# Mutational analysis of a minibinder against a Flavobacteriaceae bactofilin

The target is a bactofilin family protein from Flavobacteriaceae.

Target sequence: MEPTSALNNLITKNTKIKGDISSESDIRIDGEVEGSILTTAKIVIGKSGKVTGKIQCENADFEGTFNGELKVNQVLSLKSSAVIEGDVVVGKLAVEPGASFNASCTMGGAAVKSLKDDQKGRSEKSA

Starting binder sequence: MELIIEFEQDGDTLEAILRVKDEGGKVHTYPHTFDVKGKSKKEINYQIKKFIKFAEEIEKRIKELEQ

All structures and binding effects described here come from computation rather than measurement.

## 1. Asp10→Ser/Lys49→Glu

Asp10→Ser/Lys49→Glu is predicted to make the binder hold the target less tightly than the starting design, which serves as the reference. In the binder's helix, Lys49 lies against target Phe101 and hydrogen-bonds to the Ala103 backbone, whereas Glu49 only grazes this loop. Binder Glu8 also loses its salt bridge to target Lys92. Position 10 has no stable contact, so Glu49 is the likelier cause, though it is not isolated.

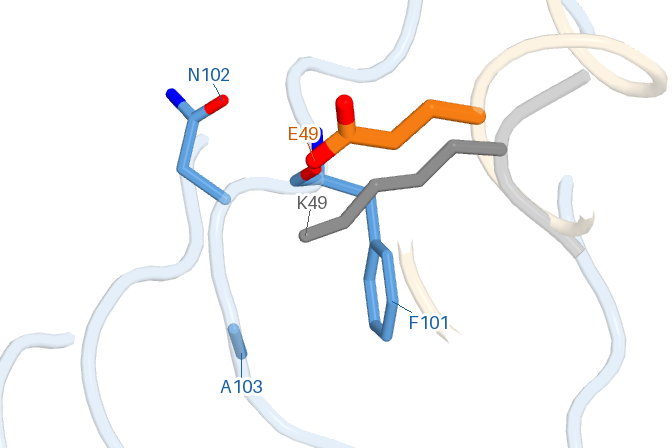
Lys49→Glu beside target Phe101, Asn102 and Ala103, with the old side chain gray, the new one orange and target residues blue. The close-ups each come from a single predicted structure, whose polar contacts are dashed; the description keeps to bonds found in a majority of the models.

## 2. Gln9→Arg/Asp10→Asn

The predicted affinity of Gln9→Arg/Asp10→Asn comes out about even with the reference. On the binder's first strand, Gln9 rests against target Met107, which Arg9 only brushes, and position 10 remains unengaged. The Gln9 contact thus appears dispensable. Neither mutation is kept.

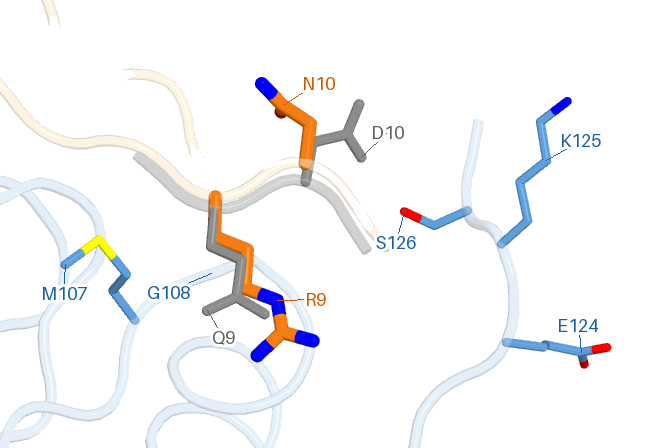
Gln9→Arg/Asp10→Asn with target Met107, Gly108 and Glu124 to Ser126.

## 3. Lys41→Tyr

Computed binding strength for Lys41→Tyr is lower than for the reference. The helix lysine contacts target Ser104 and hydrogen-bonds to Thr106, while tyrosine simply leans on Thr106. Binder Lys49 also loses its bond to target Ala103, and the ring probably fails to repay these polar losses.

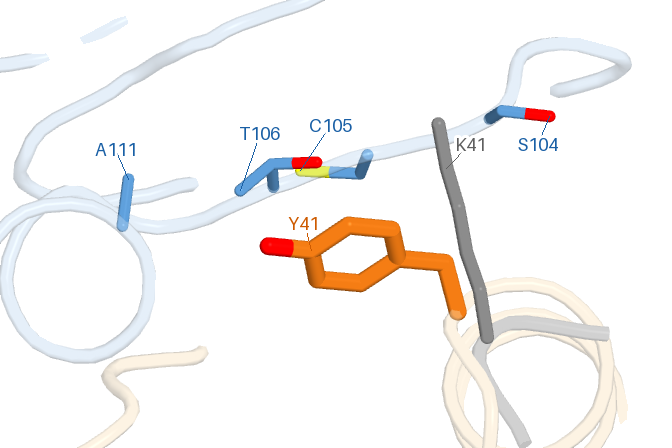
Lys41→Tyr with target Ser104, Cys105 and Thr106.

## 4. Asn45→Phe

Asn45→Phe, in the binder's helix, greatly weakens predicted binding. Asn45 fits against target Ser104 and Cys105 and hydrogen-bonds to the Cys105 backbone. Phenylalanine cannot form that bond and instead meets target Phe101, Asn102 and Ala103. Binder Lys49 gives up Phe101 and Ala103 for a bond to Asn102, suggesting that the ring crowds it out.

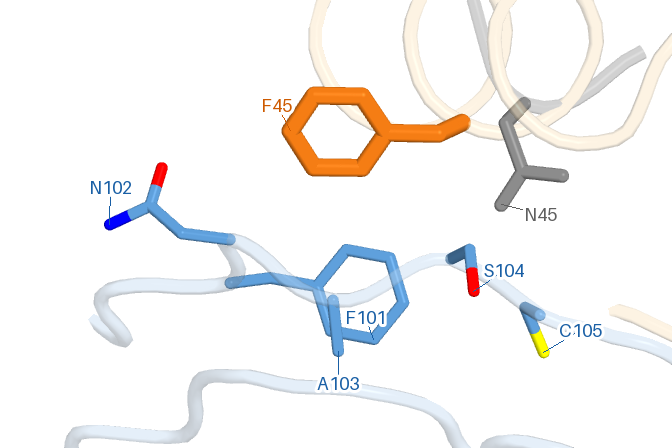
Asn45→Phe with target Phe101 to Cys105.

## 5. Glu8→Met/Lys41→Arg

When Glu8→Met/Lys41→Arg is modeled, the complex is destabilized. Uncharged Met8 forfeits the salt bridge to target Lys92. Arg41 gains one with target Asp87 but drops the hydrogen bond to Thr106, and binder Lys49 switches its bond from target Ala103 to Asn102. The new charge pair apparently does not offset the losses.

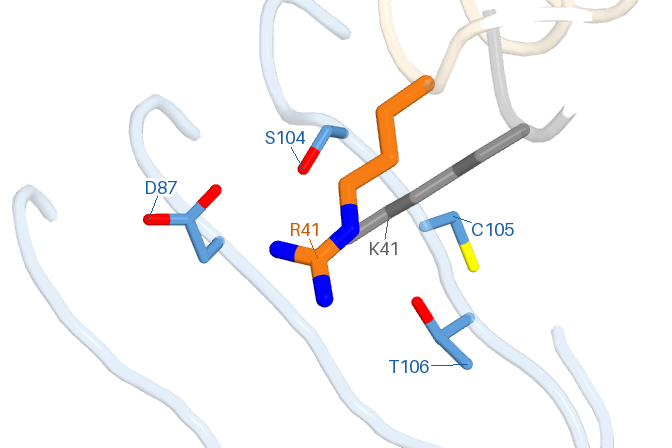
Lys41→Arg with target Asp87 and Ser104 to Thr106.

## 6. Asp10→Gln/Asn45→Trp

Asp10→Gln/Asn45→Trp is expected to loosen the binder's grip considerably. Position 10 again has no lasting contact. Trp45 hydrogen-bonds to the target backbone at Ala103 instead of Cys105 and reaches Phe101, while binder Lys41 leaves target Ser104 and Thr106, and binder Lys49 leaves Phe101. As with Phe45, a bulky ring seems to disturb its helix neighbors.

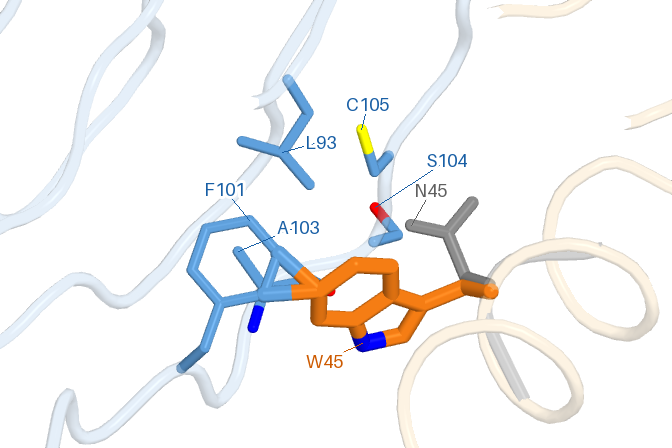
Asn45→Trp with target Leu93, Phe101, Ala103 and Cys105, the old binder superimposed on the new pose.

## 7. Glu8→Lys/Asp10→Leu

Set against the reference, the computed affinity of Glu8→Lys/Asp10→Leu falls far behind. No reliable bound arrangement emerges, so the new contacts cannot be assigned. Lys8 may repel target Lys92, the former partner of Glu8, but a contribution from Leu10 cannot be excluded.

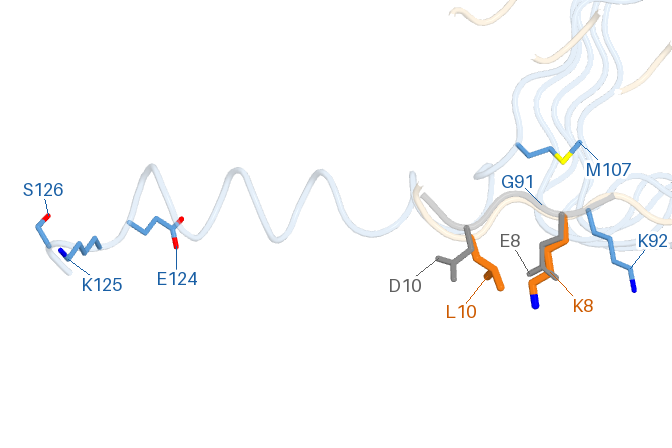
Glu8→Lys/Asp10→Leu with target Gly91, Lys92, Met107 and Glu124 to Ser126.

## 8. Lys49→Tyr

Predicted binding for Lys49→Tyr is weaker than for the reference. Tyr49 finds no stable contact to replace those with target Phe101 and Ala103. Binder Glu8 and Lys41 also part from target Lys92 and Ser104, respectively. A flexible chain ending in an amine probably suits this loop better than a rigid ring.

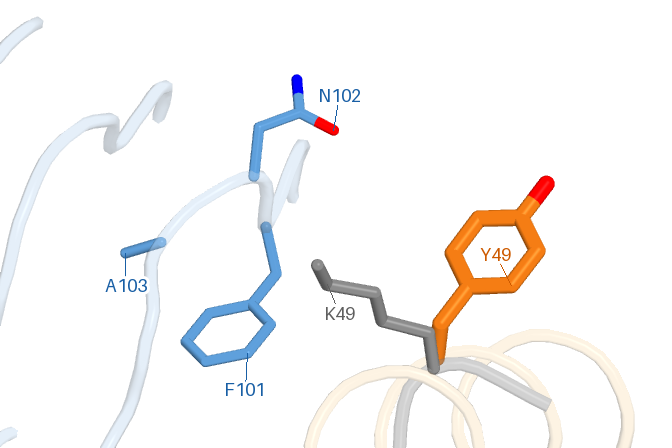
Lys49→Tyr with target Phe101, Asn102 and Ala103.

## 9. Phe7→Tyr

Phe7→Tyr, in the binder's first strand, weakens modeled binding. Tyrosine keeps the backbone pairing with target Leu93 and the packing against Leu93 and Met107, and adds Val95, although binder Lys49 loses its bond to target Ala103. The local contacts do not explain the result; placing a hydroxyl among nonpolar side chains may be costly.

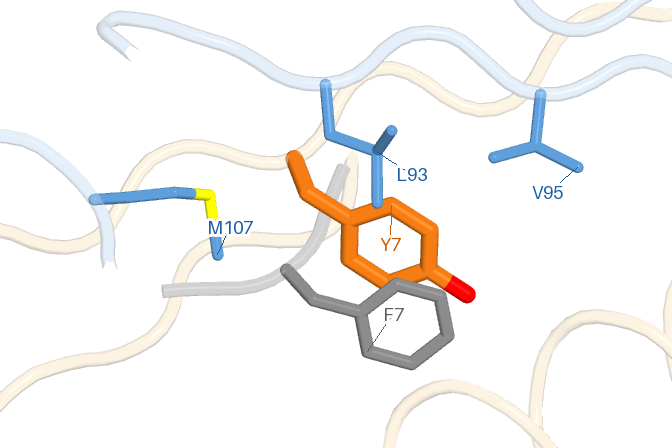
Phe7→Tyr with target Leu93, Val95 and Met107.

## 10. Ile5→Phe

Modeling Ile5→Phe yields a strongly destabilized complex. The strand's backbone bond to target Val95 survives, but the side chain no longer nestles against Val95 and Pro97. The binder's helix gains contacts at target Pro97 and Gly98 while losing those of Lys41, suggesting that a poorly fitting ring shifts the binder.

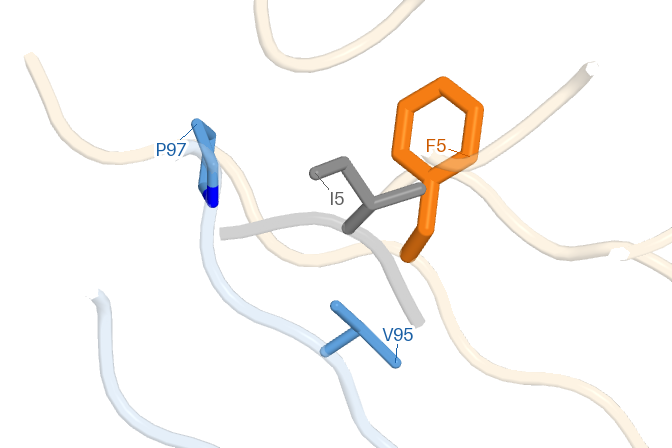
Ile5→Phe with target Val95 and Pro97.

## 11. Glu8→Thr/Ile52→Val

Glu8→Thr/Ile52→Val is predicted to make the binder attach less tightly. Thr8 still touches target Lys92, but the salt bridge passes to binder Glu6. In the helix, the shorter Val52 retains target Val95 and loses Phe101, and binder Lys49 no longer bonds to target Ala103. Either mutation could be responsible.

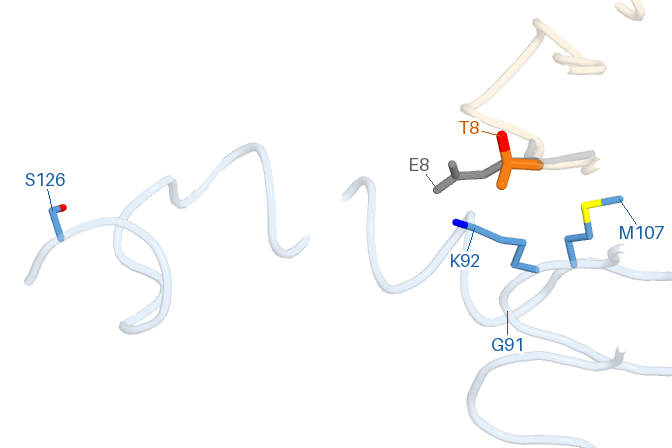
Glu8→Thr with target Gly91, Lys92 and Met107.

## 12. Leu3→Ala

The predicted affinity of Leu3→Ala comes out ahead of the reference. Alanine still meets target Pro97, and binder Ile4 now lies along target Ala94, Val95 and Glu96. The smaller side chain may let the strand settle closer, outweighing the loss of the bonds from binder Glu8 to target Lys92 and from binder Lys49 to target Ala103. This variant, in which binder Glu6 pairs with Lys92, becomes the reference.

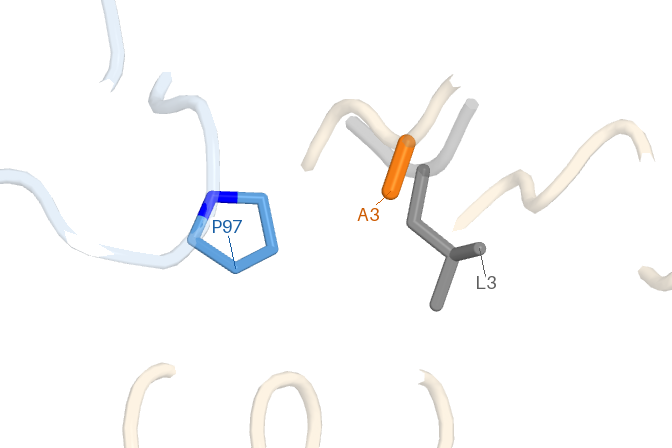
Leu3→Ala with target Pro97, the old binder superimposed on the new pose.

## 13. Glu6→Trp/Lys41→Tyr

Computed binding strength for Glu6→Trp/Lys41→Tyr is lower than for the new reference. Trp6 spreads over target Val75, Lys92 and Ala94, and the salt bridge returns to binder Glu8. Tyr41 touches target Ser104 and Thr106 without the lysine's hydrogen bonds, and binder Ile4 and Ile5 both lose target Val95. Lost polar bonds and looser strand packing may both contribute.

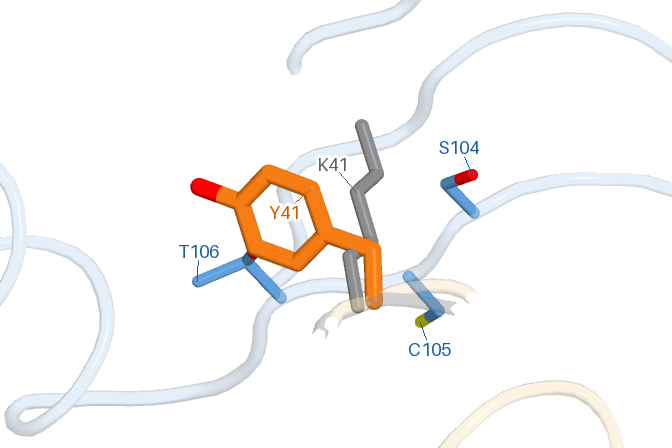
Lys41→Tyr with target Ser104 to Thr106, the old binder superimposed on the new pose.

## 14. Lys49→Leu/Glu59→Asp

Lys49→Leu/Glu59→Asp, both in the binder's helix, sharply weakens predicted binding. Leu49 keeps the contact with target Phe101, and Asp59 meets target Pro97 more fully than Glu59 does. Elsewhere, binder Asn45 gains a bond to target Ala103, while binder Phe7 and Lys41 lose target Val95 and Ser104, respectively. These shifts do not readily explain so large a decline.

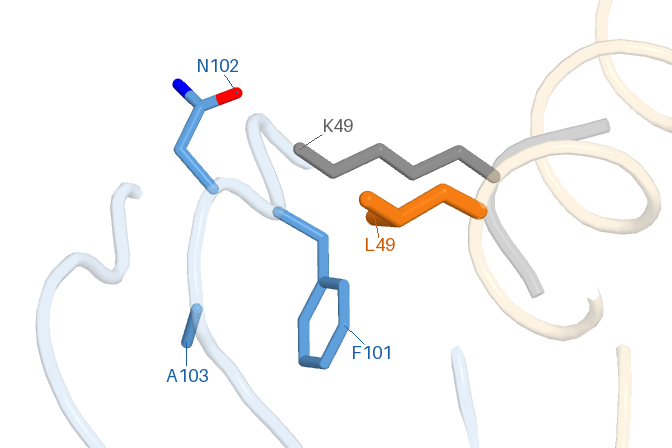
Lys49→Leu with target Phe101, Asn102 and Ala103.

## 15. Leu14→Trp/Lys41→Tyr

When Leu14→Trp/Lys41→Tyr is modeled, the stability of the complex is essentially unaffected. On the binder's second strand, Leu14 only skims target Met107, whereas Trp14 covers Cys105 and Met107. Tyr41 again lacks the lysine's hydrogen bonds, binder Phe7 loses Met107, and binder Asn45 moves its bond from target Cys105 to Ala103. Since Tyr41 alone is unfavorable in variant 3, Trp14 may compensate for it. The pair is not retained.

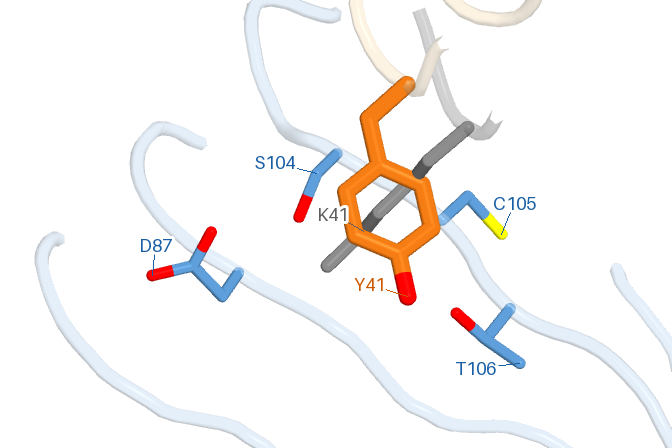
Lys41→Tyr with target Asp87 and Ser104 to Thr106.

## 16. Gln9→Arg/Glu59→Tyr

Gln9→Arg/Glu59→Tyr is predicted to make the binder hold the target more tightly. Tyr59 rests on target Pro97, which Glu59 hardly reaches, and binder Lys49 regains its bond to target Ala103. Arg9 loosens the contact with target Met107, as in variant 2. Aromatic rings pack well against proline, making Tyr59 a plausible source of the gain, although it is not tested alone. Both mutations enter the reference.

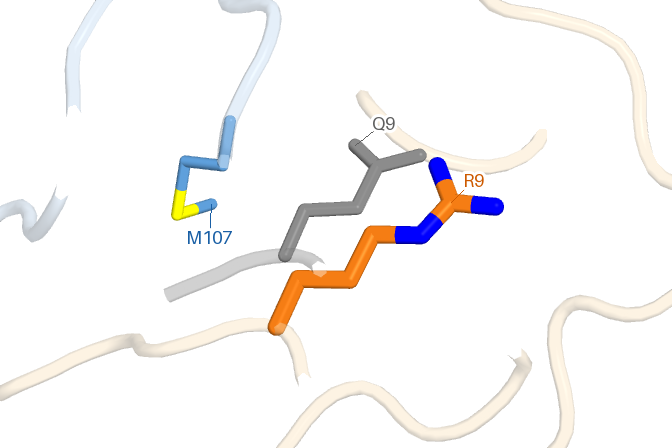
Gln9→Arg with target Met107.

## 17. Glu64→Ala

The computed affinity of Glu64→Ala is about level with the reference. Neither side chain engages the target from this position near the end of the binder's helix, which probably explains the indifference. Glu64 is kept.

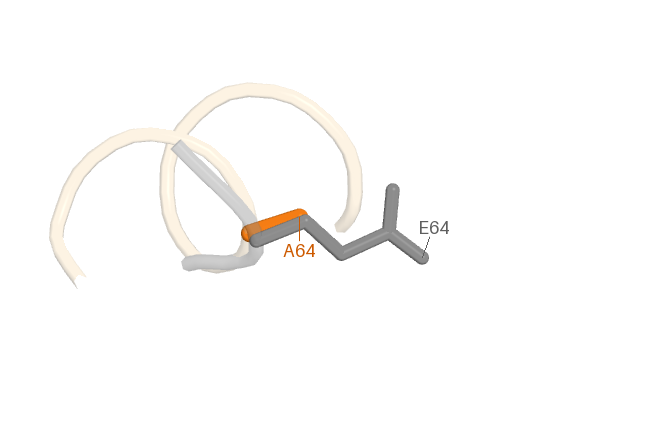
Glu64→Ala, with no target residue near enough to be drawn.

## Final design and interface preferences

The best design is Leu3→Ala/Gln9→Arg/Glu59→Tyr, which has a confidently modeled interface and is predicted to bind better than the starting design.

Final binder sequence: MEAIIEFERDGDTLEAILRVKDEGGKVHTYPHTFDVKGKSKKEINYQIKKFIKFAEEIYKRIKELEQ

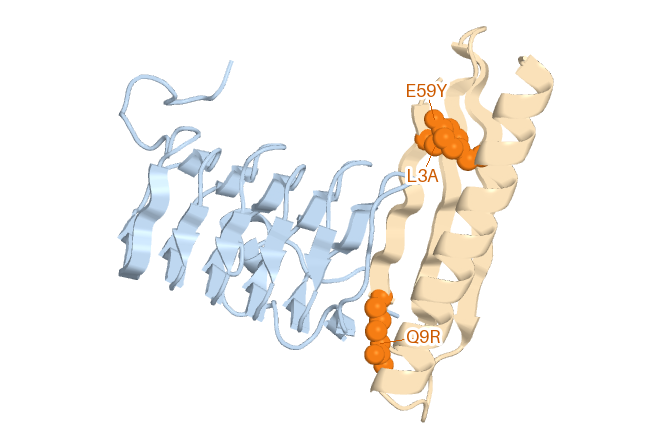
The final complex, with the target pale blue, the binder pale orange and side chains that differ from the start as orange spheres.

The predictions favor a binder strand that pairs with the backbone of target Val95 and Leu93 through a branched aliphatic Ile5 and a nonpolar aromatic Phe7. A small residue at binder position 3 appears to help Ile4 pack, and a glutamate at position 6 or 8 complements target Lys92.

Along the binder's helix, they favor lysine at 41 beside target Ser104, a compact polar Asn45 bonding to the target backbone at Cys105, and lysine at 49 across target Phe101. Binder Ile48 and Ile52 provide nonpolar contact with target Met107 and Phe101. Binder Glu56 bonds to the backbone of target Gly98, and an aromatic residue at 59 appears to suit target Pro97.

The predictions argue most clearly against aromatic rings at binder positions 5 and 45, and also against tyrosine at 7 or 49, or on its own at 41. Every variant replacing Glu8 or shortening Ile52 fares worse, though each carries a second mutation. Positions 9 and 64 appear more tolerant.